# Fitting a helical minibinder to a bacterial zinc ribbon protein

The starting design is a 66-residue minibinder that rests two helices against a bacterial zinc ribbon domain-containing protein. All structures and binding effects here are computed, and none is measured.

Target: MIIQNLSVLEEEHICPDCNSKMACCEAPPVHVGDGLGWGSEVLFICLNDECPTFTNGWKKVEANYGHKATYRSMQLPGSTEQNVMMVGSQMAFTGSIIDPEAMREQNARYRKEKEAIAALDNCVENKDIDSVMTLVLDESARPAGRNRAILLLSKLNDLSCIDAIRNHTFRNTEFEQKCNMVITKLLKDNFKKECPYCAELIKTQANKCMHCKADL

Starting design: GMSPEEHKLFFQRFLDLLVKSYTDFEAEPDDPDHKDDYERTLKAIDNFFSPEETKEMFELFEKRVQ

Predicted complex (target, then binder):
């Protein structure tokens, strides 16, 4: 789930029925009205089990529907207008409470990945190694985007990627091997090798490393 | 509050979402968005329906995905 306006996570909503602080929760994925869903990715829900709306709602729902359920007070972001949500138990929405810090981090990673994937379309023309490397080094990015980035990395012919790849801890051994194959091709195409002692790039024919002075 | 007709429609739309999210996940099991959609649907059903309604929904679901 991605929240378009993260400032809603900072809103303070107070239940008018019990004066408790309302919890910021993910909106249900289903809506029975004729609109475009809830109009928000989040709802503010009164989760106080002593709230009169909750305690009195059991009888109301049984009388109206013959069904075991109750109500929780609800407010939309940016509004103090009181609404209600039918819930089947006191546990409703408790699994949907949003951790604002975790949500901000998830949203930031998603946007960064999306921007990098979009940049791949023109990355060779733009010489945009940074967008390619963003995906290659992001262990949380989708495999399709990372695999596409690896293919474009070899076309960019930019040796600056080698140190970053060598210093990164990959979670997937197969993907790491693909990266190593690209490095091998880049070095070969540019007549370079890595010094086995200091890892600096040297000419393929070098008998001595000019950086650490080791004999090869 | 929801009417009986609205509650029945709410149940039916959740069942449709369960079928869709399962089908999308089965078609592309490596897509994290499809896996997340399916798992979120399962959690949402537990949040909004009684155990009896949940059992009925999964029985209908199994018939639709055979």
């Amino acid at each position: 789930m991605i929240i378009q306006n993260l400032s809603v996570l900072e809103e303070e909503h107070i239940c008018p029925d019990c004066n408790s602080k309302m919890a910021c929760c993910e909106a249900p994925p289903v809506h029975v009205g004729d609109g475009l869903g809830w109009g928000s990715e989040v709802l503010f829900i009164c989760l106080n089990d002593e709230c009169p709306t909750f305690t009195n709602g059991w009888k109301k729902v049984e009388a109206n529907y013959g069904h075991k359920a109750t109500y929780r007070s609800m407010q939309l972001p940016g509004s103090t207008e009181q609404n209600v949500m039918m819930v089947g138990s006191q546990m409703a929405f408790t699994g949907s409470i949003i951790d604002p810090e975790a949500m901000r981090e998830q949203n930031a990673r998603y946007r960064k990945e999306k921007e990098a994937i979009a940049a791949l379309d023109n990355c060779v023309e733009n010489k945009d190694i940074d967008s390619v490397m963003t995906l290659v080094l992001d262990e949380s990015a989708r495999p399709a985007g990372r695999n596409r980035a690896i293919l474009l990395l070899s076309k960019l012919n930019d040796l600056s990627c080698i140190d970053a790849i060598r210093n990164h801890t990959f979670r997937n051994t197969e993907f790491e091997q693909k990266c190593n194959m690209v490095i091998t091709k880049l070095l070969k195409d540019n007549f370079k090798k890595e010094c086995p002692y200091c890892a600096e790039l040297i000419k393929t024919q070098a008998n001595k490393c000019m950086h650490c002075k080791a004999d090869l | 509050g929801m009417s009986p007709e609205e509650h029945k429609l709410f149940f039916q739309r959740f069942l449709d979402l369960l079928v869709k999210s399962y089908t999308d996940f089965e078609a592309e099991p490596d897509d994290p968005d499809h896996k997340d959609d399916y798992e979120r649907t399962l959690k949402a059903i537990d949040n909004f329906f009684s155990p009896e309604e949940t059992k009925e929904m999964f029985e209908l679901f199994e018939k639709r995905v055979q």

On the binder's first helix, Leu9, Phe10, Arg13, Phe14 and Leu17 cover a largely hydrophobic target loop running from Pro29 to Val32. On the second, Ala44 meets target Pro29, Phe48 lies against target Pro28 and Phe93, and Asp33 forms a salt bridge with target Arg142.

Each round compares a variant with the template, the best design so far. Substitutions are always in the binder.

## The two helices

Problem: In which direction, if any, does P32V move binding?

Solution: Neither way, by prediction, so the template stays. Binder Pro32 has no consistent target contact, and valine cannot be placed reliably, leaving little to interpret.

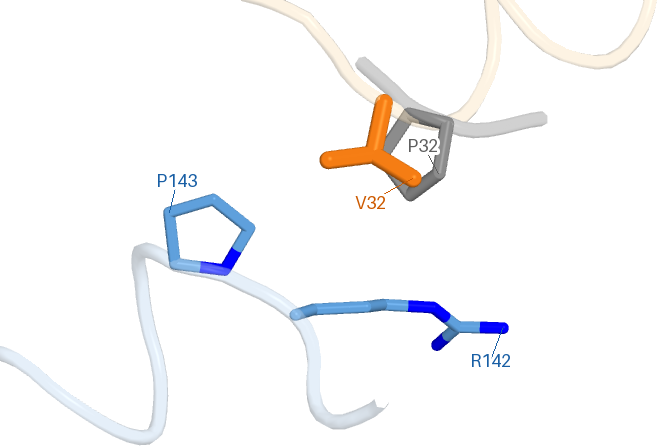
P32V near target Arg142 and Pro143, with the old side chain gray, the new one orange and target residues blue. These views use one predicted model apiece and draw its polar contacts as dashes; the discussion ignores those that don't recur across predictions.

Problem: Does the F10L variant bind less well than the template?

Solution: No, it is predicted to bind far better and becomes the template. Phenylalanine touches target Val30 and Val32, while leucine keeps only Val32. The binder shifts, gaining contacts that include His7 against target His67 and a hydrogen bond from Asp30 to target Asn172. The smaller hydrophobic side chain may let the whole binder settle more comfortably.

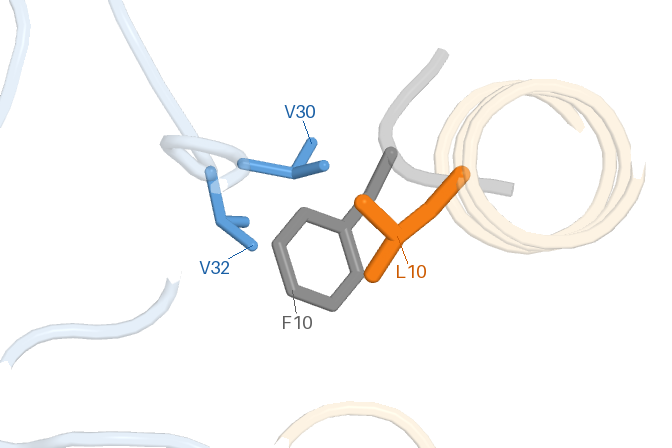
F10L beside target Val30 and Val32.

Problem: How would A44I change the interaction?

Solution: It is expected to weaken it greatly and is dropped. Binder Ala44 nestles against target Pro28 and Pro29. Branched isoleucine may be too bulky here, though its placement is uncertain.

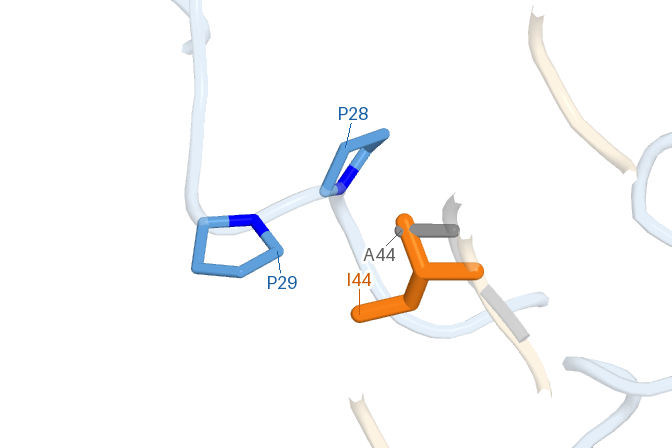
A44I beside target Pro28 and Pro29.

Problem: Should H7Y go into affinity maturation?

Solution: No, predicted binding falls sharply. Tyrosine keeps histidine's contact with target His67 and adds Met86, but binder Pro32 and Asp36 lose their packing against target Arg142 and Met1. The larger ring may disturb how distant parts sit.

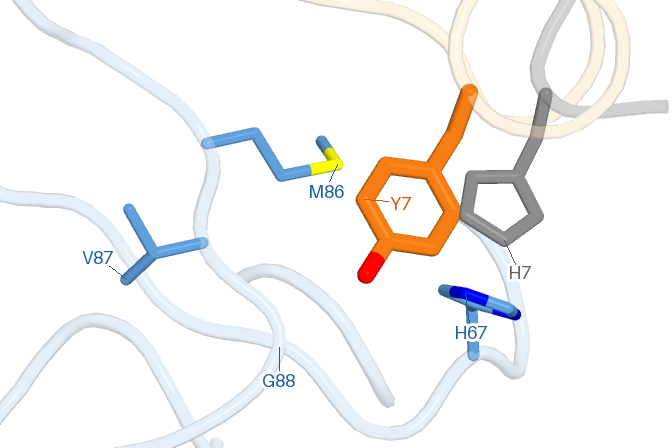
H7Y among target His67, Met86, Val87 and Gly88.

Problem: Which way does binding go with D46L?

Solution: Steeply downward in the prediction, so aspartate stays. Binder Asp46 only grazes target Ser89 and Ala92, and leucine's position is unresolved. These contacts do not explain the loss.

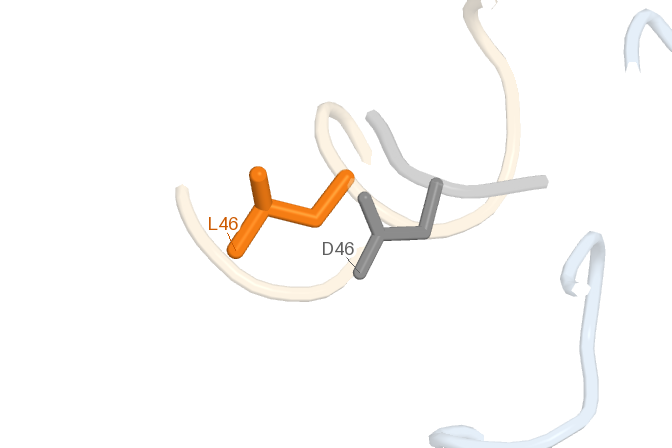
D46L, with no target residue near enough to draw.

## Around target Glu26 and the neighboring loop

Problem: Is the K43R variant a weaker binder than the template?

Solution: No, modelled binding improves, and K43R is carried forward. Both side chains form a salt bridge with target Glu26. Binder Arg40 gives up its own bridge there, while Leu9, Leu10 and Leu17 gain contacts with the target loop's valines. Arginine's broader charged group may allow a better overall fit.

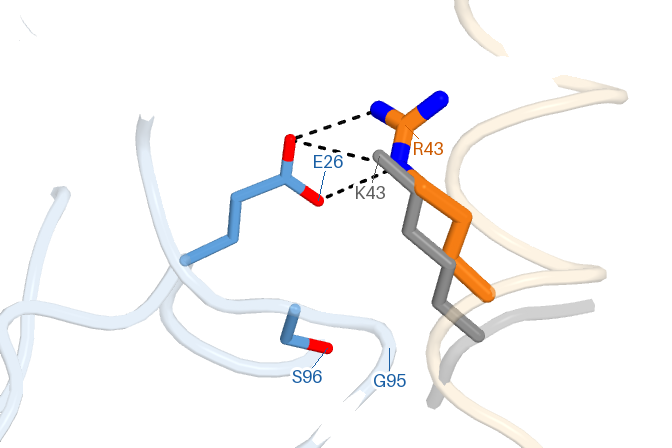
K43R with target Glu26, Gly95 and Ser96.

Problem: What would R40L do to the interaction?

Solution: It is predicted to weaken it, so the template holds. Binder Arg40 touches target Met1 and Pro29 and hydrogen-bonds to the backbone of target Ala27. Leucine meets target Glu26 and Pro29, but its side chain cannot make that bond, a plausible cost.

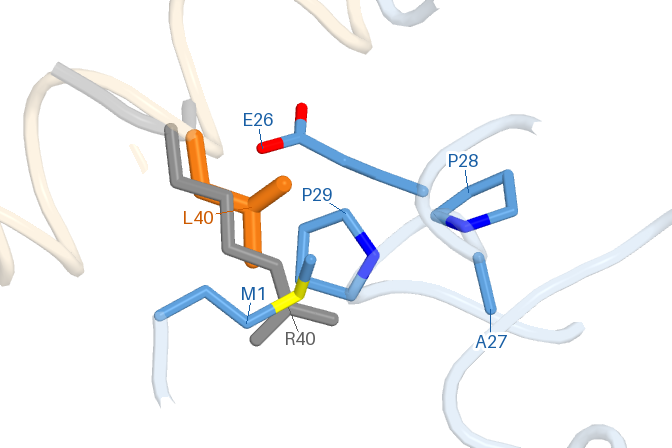
R40L with target Met1 and Glu26 through Pro29.

Problem: Do R13N and F48Y together belong in the next template?

Solution: No, the pair lowers predicted affinity. Binder Arg13 touches target Val30 and bonds to the His31 backbone, whereas asparagine finds no lasting partner. Binder Phe48 contacts target Pro28, Trp38 and Met85, and tyrosine retains only Pro28. Shorter reach, a hydroxyl in hydrophobic surroundings, or both could be responsible.

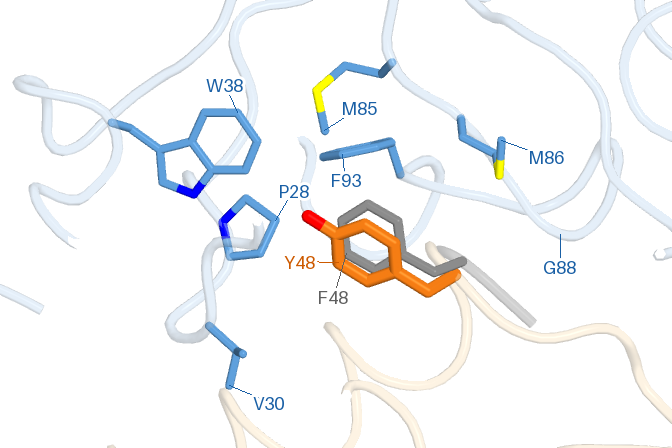
F48Y with target residues including Pro28, Trp38 and Met85.

Problem: In which direction do F14Y and S50N together move binding?

Solution: Upward, by prediction, and both enter the template. Tyrosine keeps phenylalanine's contact with target Val30, bonds to its backbone and reaches Pro29. Binder Ser50 only brushes target Gly88, while Asn50 hydrogen-bonds to the backbone of target Lys68. Either new bond could help, but the round cannot separate them.

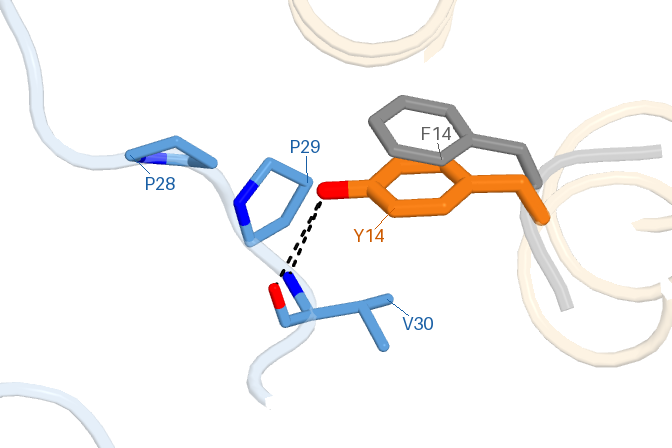
F14Y beside target Pro28, Pro29 and Val30.

Problem: Does R13K make the binder hold less well?

Solution: No, it is expected to bind about as well, and the template is unchanged. Lysine, like arginine, leans on target Val30, probably through its hydrocarbon stem.

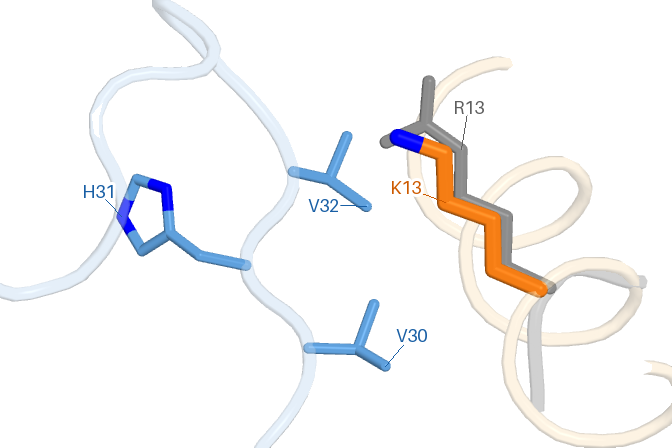
R13K alongside target Val30, His31 and Val32.

Problem: How would R13L affect the interaction?

Solution: The prediction shows little change, so arginine remains. Leucine preserves the contact with target Val30, suggesting that this template needs no positive charge here.

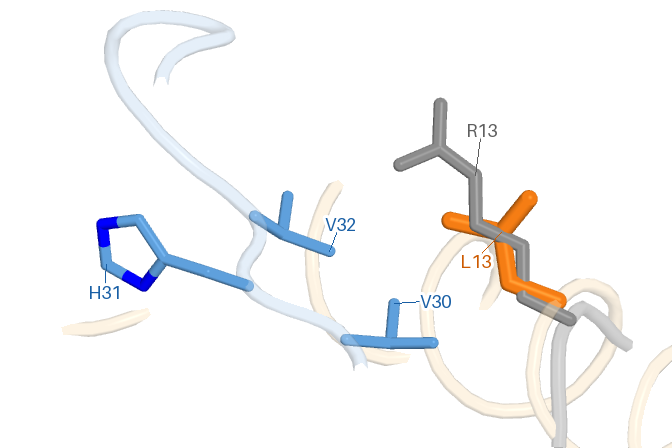
R13L alongside target Val30, His31 and Val32.

## The connecting loop and the helical faces

Problem: Should D31A and R43T be taken forward together?

Solution: No, computed binding is far worse. Binder Asp31 rests on target Pro143, a contact alanine loses. Threonine touches target Gly95 but forfeits Arg43's salt bridge to target Glu26. Binder Asp30 also loses its bond to target Asn172. The missing charge pair may matter, but neither substitution is tested alone.

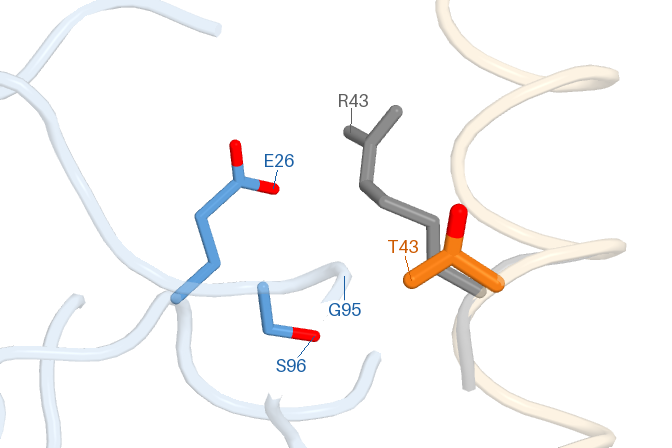
R43T with target Glu26, Gly95 and Ser96.

Problem: Does H7V move binding up or down?

Solution: Predicted binding stays about level, and histidine is retained. Valine still touches target His67 but lacks histidine's hydrogen bond to it, so that bond appears dispensable.

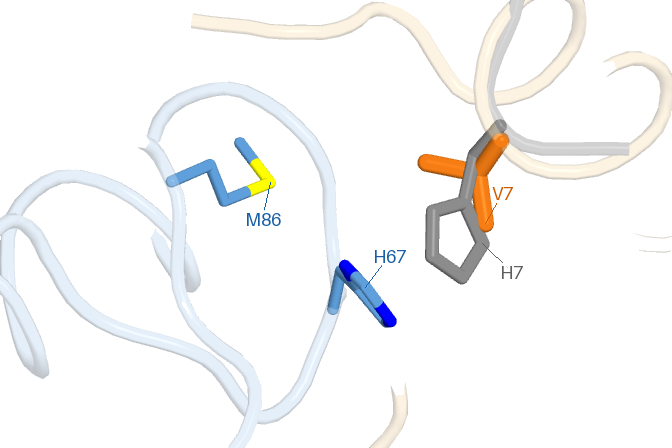
H7V near target His67 and Met86.

Problem: Does the Y14A variant bind less well than the template?

Solution: No, it is predicted to bind better and takes over as template. Alanine gives up tyrosine's packing and backbone bond, merely skimming target Val30. Meanwhile binder Leu9 and Leu10 gain contacts with target Val32 and His31, and binder Asn47 bonds to target Ser96. Removing the ring may let other positions fit better.

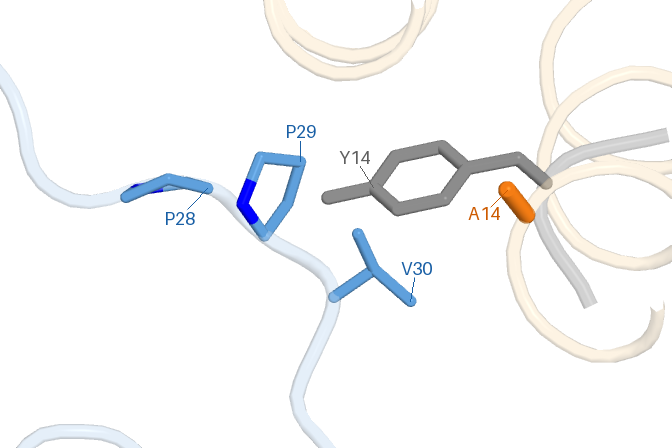
Y14A beside target Pro28, Pro29 and Val30.

Problem: How would E6F and N47Y together change the interaction?

Solution: They weaken it in the model and are left out. Phenylalanine sits against target Val32, which glutamate hardly reaches. Tyrosine keeps asparagine's bonds to target Gly88 and Ser96 and adds packing on Ala92 and Ser96, but loses the bond to the Phe93 backbone. That loss may outweigh the added packing, though either substitution could be at fault.

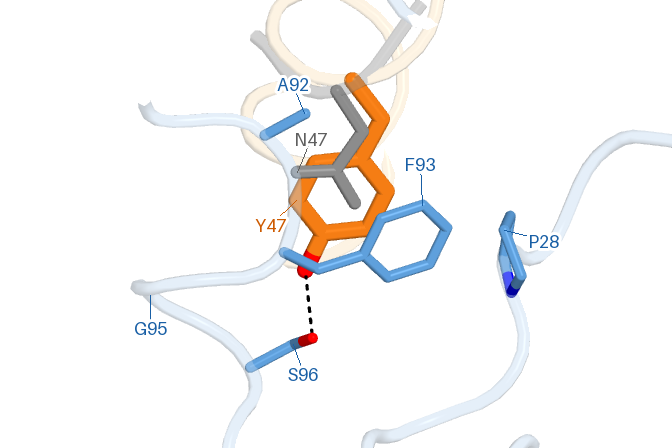
N47Y with target Pro28, Ala92, Phe93, Gly95 and Ser96.

## The whole interface

The best design in the series carries F10L, F14A, K43R and S50N, and is predicted to bind far better than the start, with a confidently modelled interface.

Final design: GMSPEEHKLLFQRALDLLVKSYTDFEAEPDDPDHKDDYERTLRAIDNFFNPEETKEMFELFEKRVQ

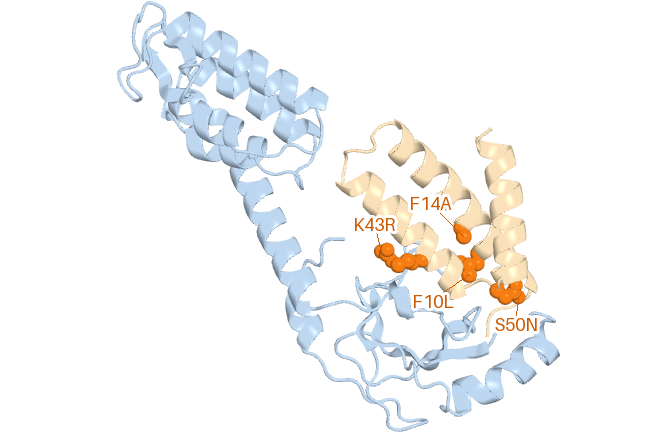
The final complex, with the target pale blue, the binder pale orange and side chains that differ from the start as orange spheres.

Against the target's loop from Pro28 to Val32, the predictions favor modest hydrophobic side chains: leucine at binder position 10 and alanine at 14 and 44. Position 13 accepts arginine, lysine or leucine, and Phe48 supplies aromatic packing.

Around that core, they favor binder Arg43 opposite target Glu26 and Arg40 reaching the target backbone. Binder Asn47 and Asn50 add backbone hydrogen bonds, while Asp30 and Asp33 engage target Asn172 and Arg142, though their individual worth is untested.

The predictions argue against tyrosine at binder position 7, isoleucine at 44 and leucine at 40 or 46. Extra local contact is no guarantee of better predicted binding, so judge each side chain by how the rest of the interface sits around it.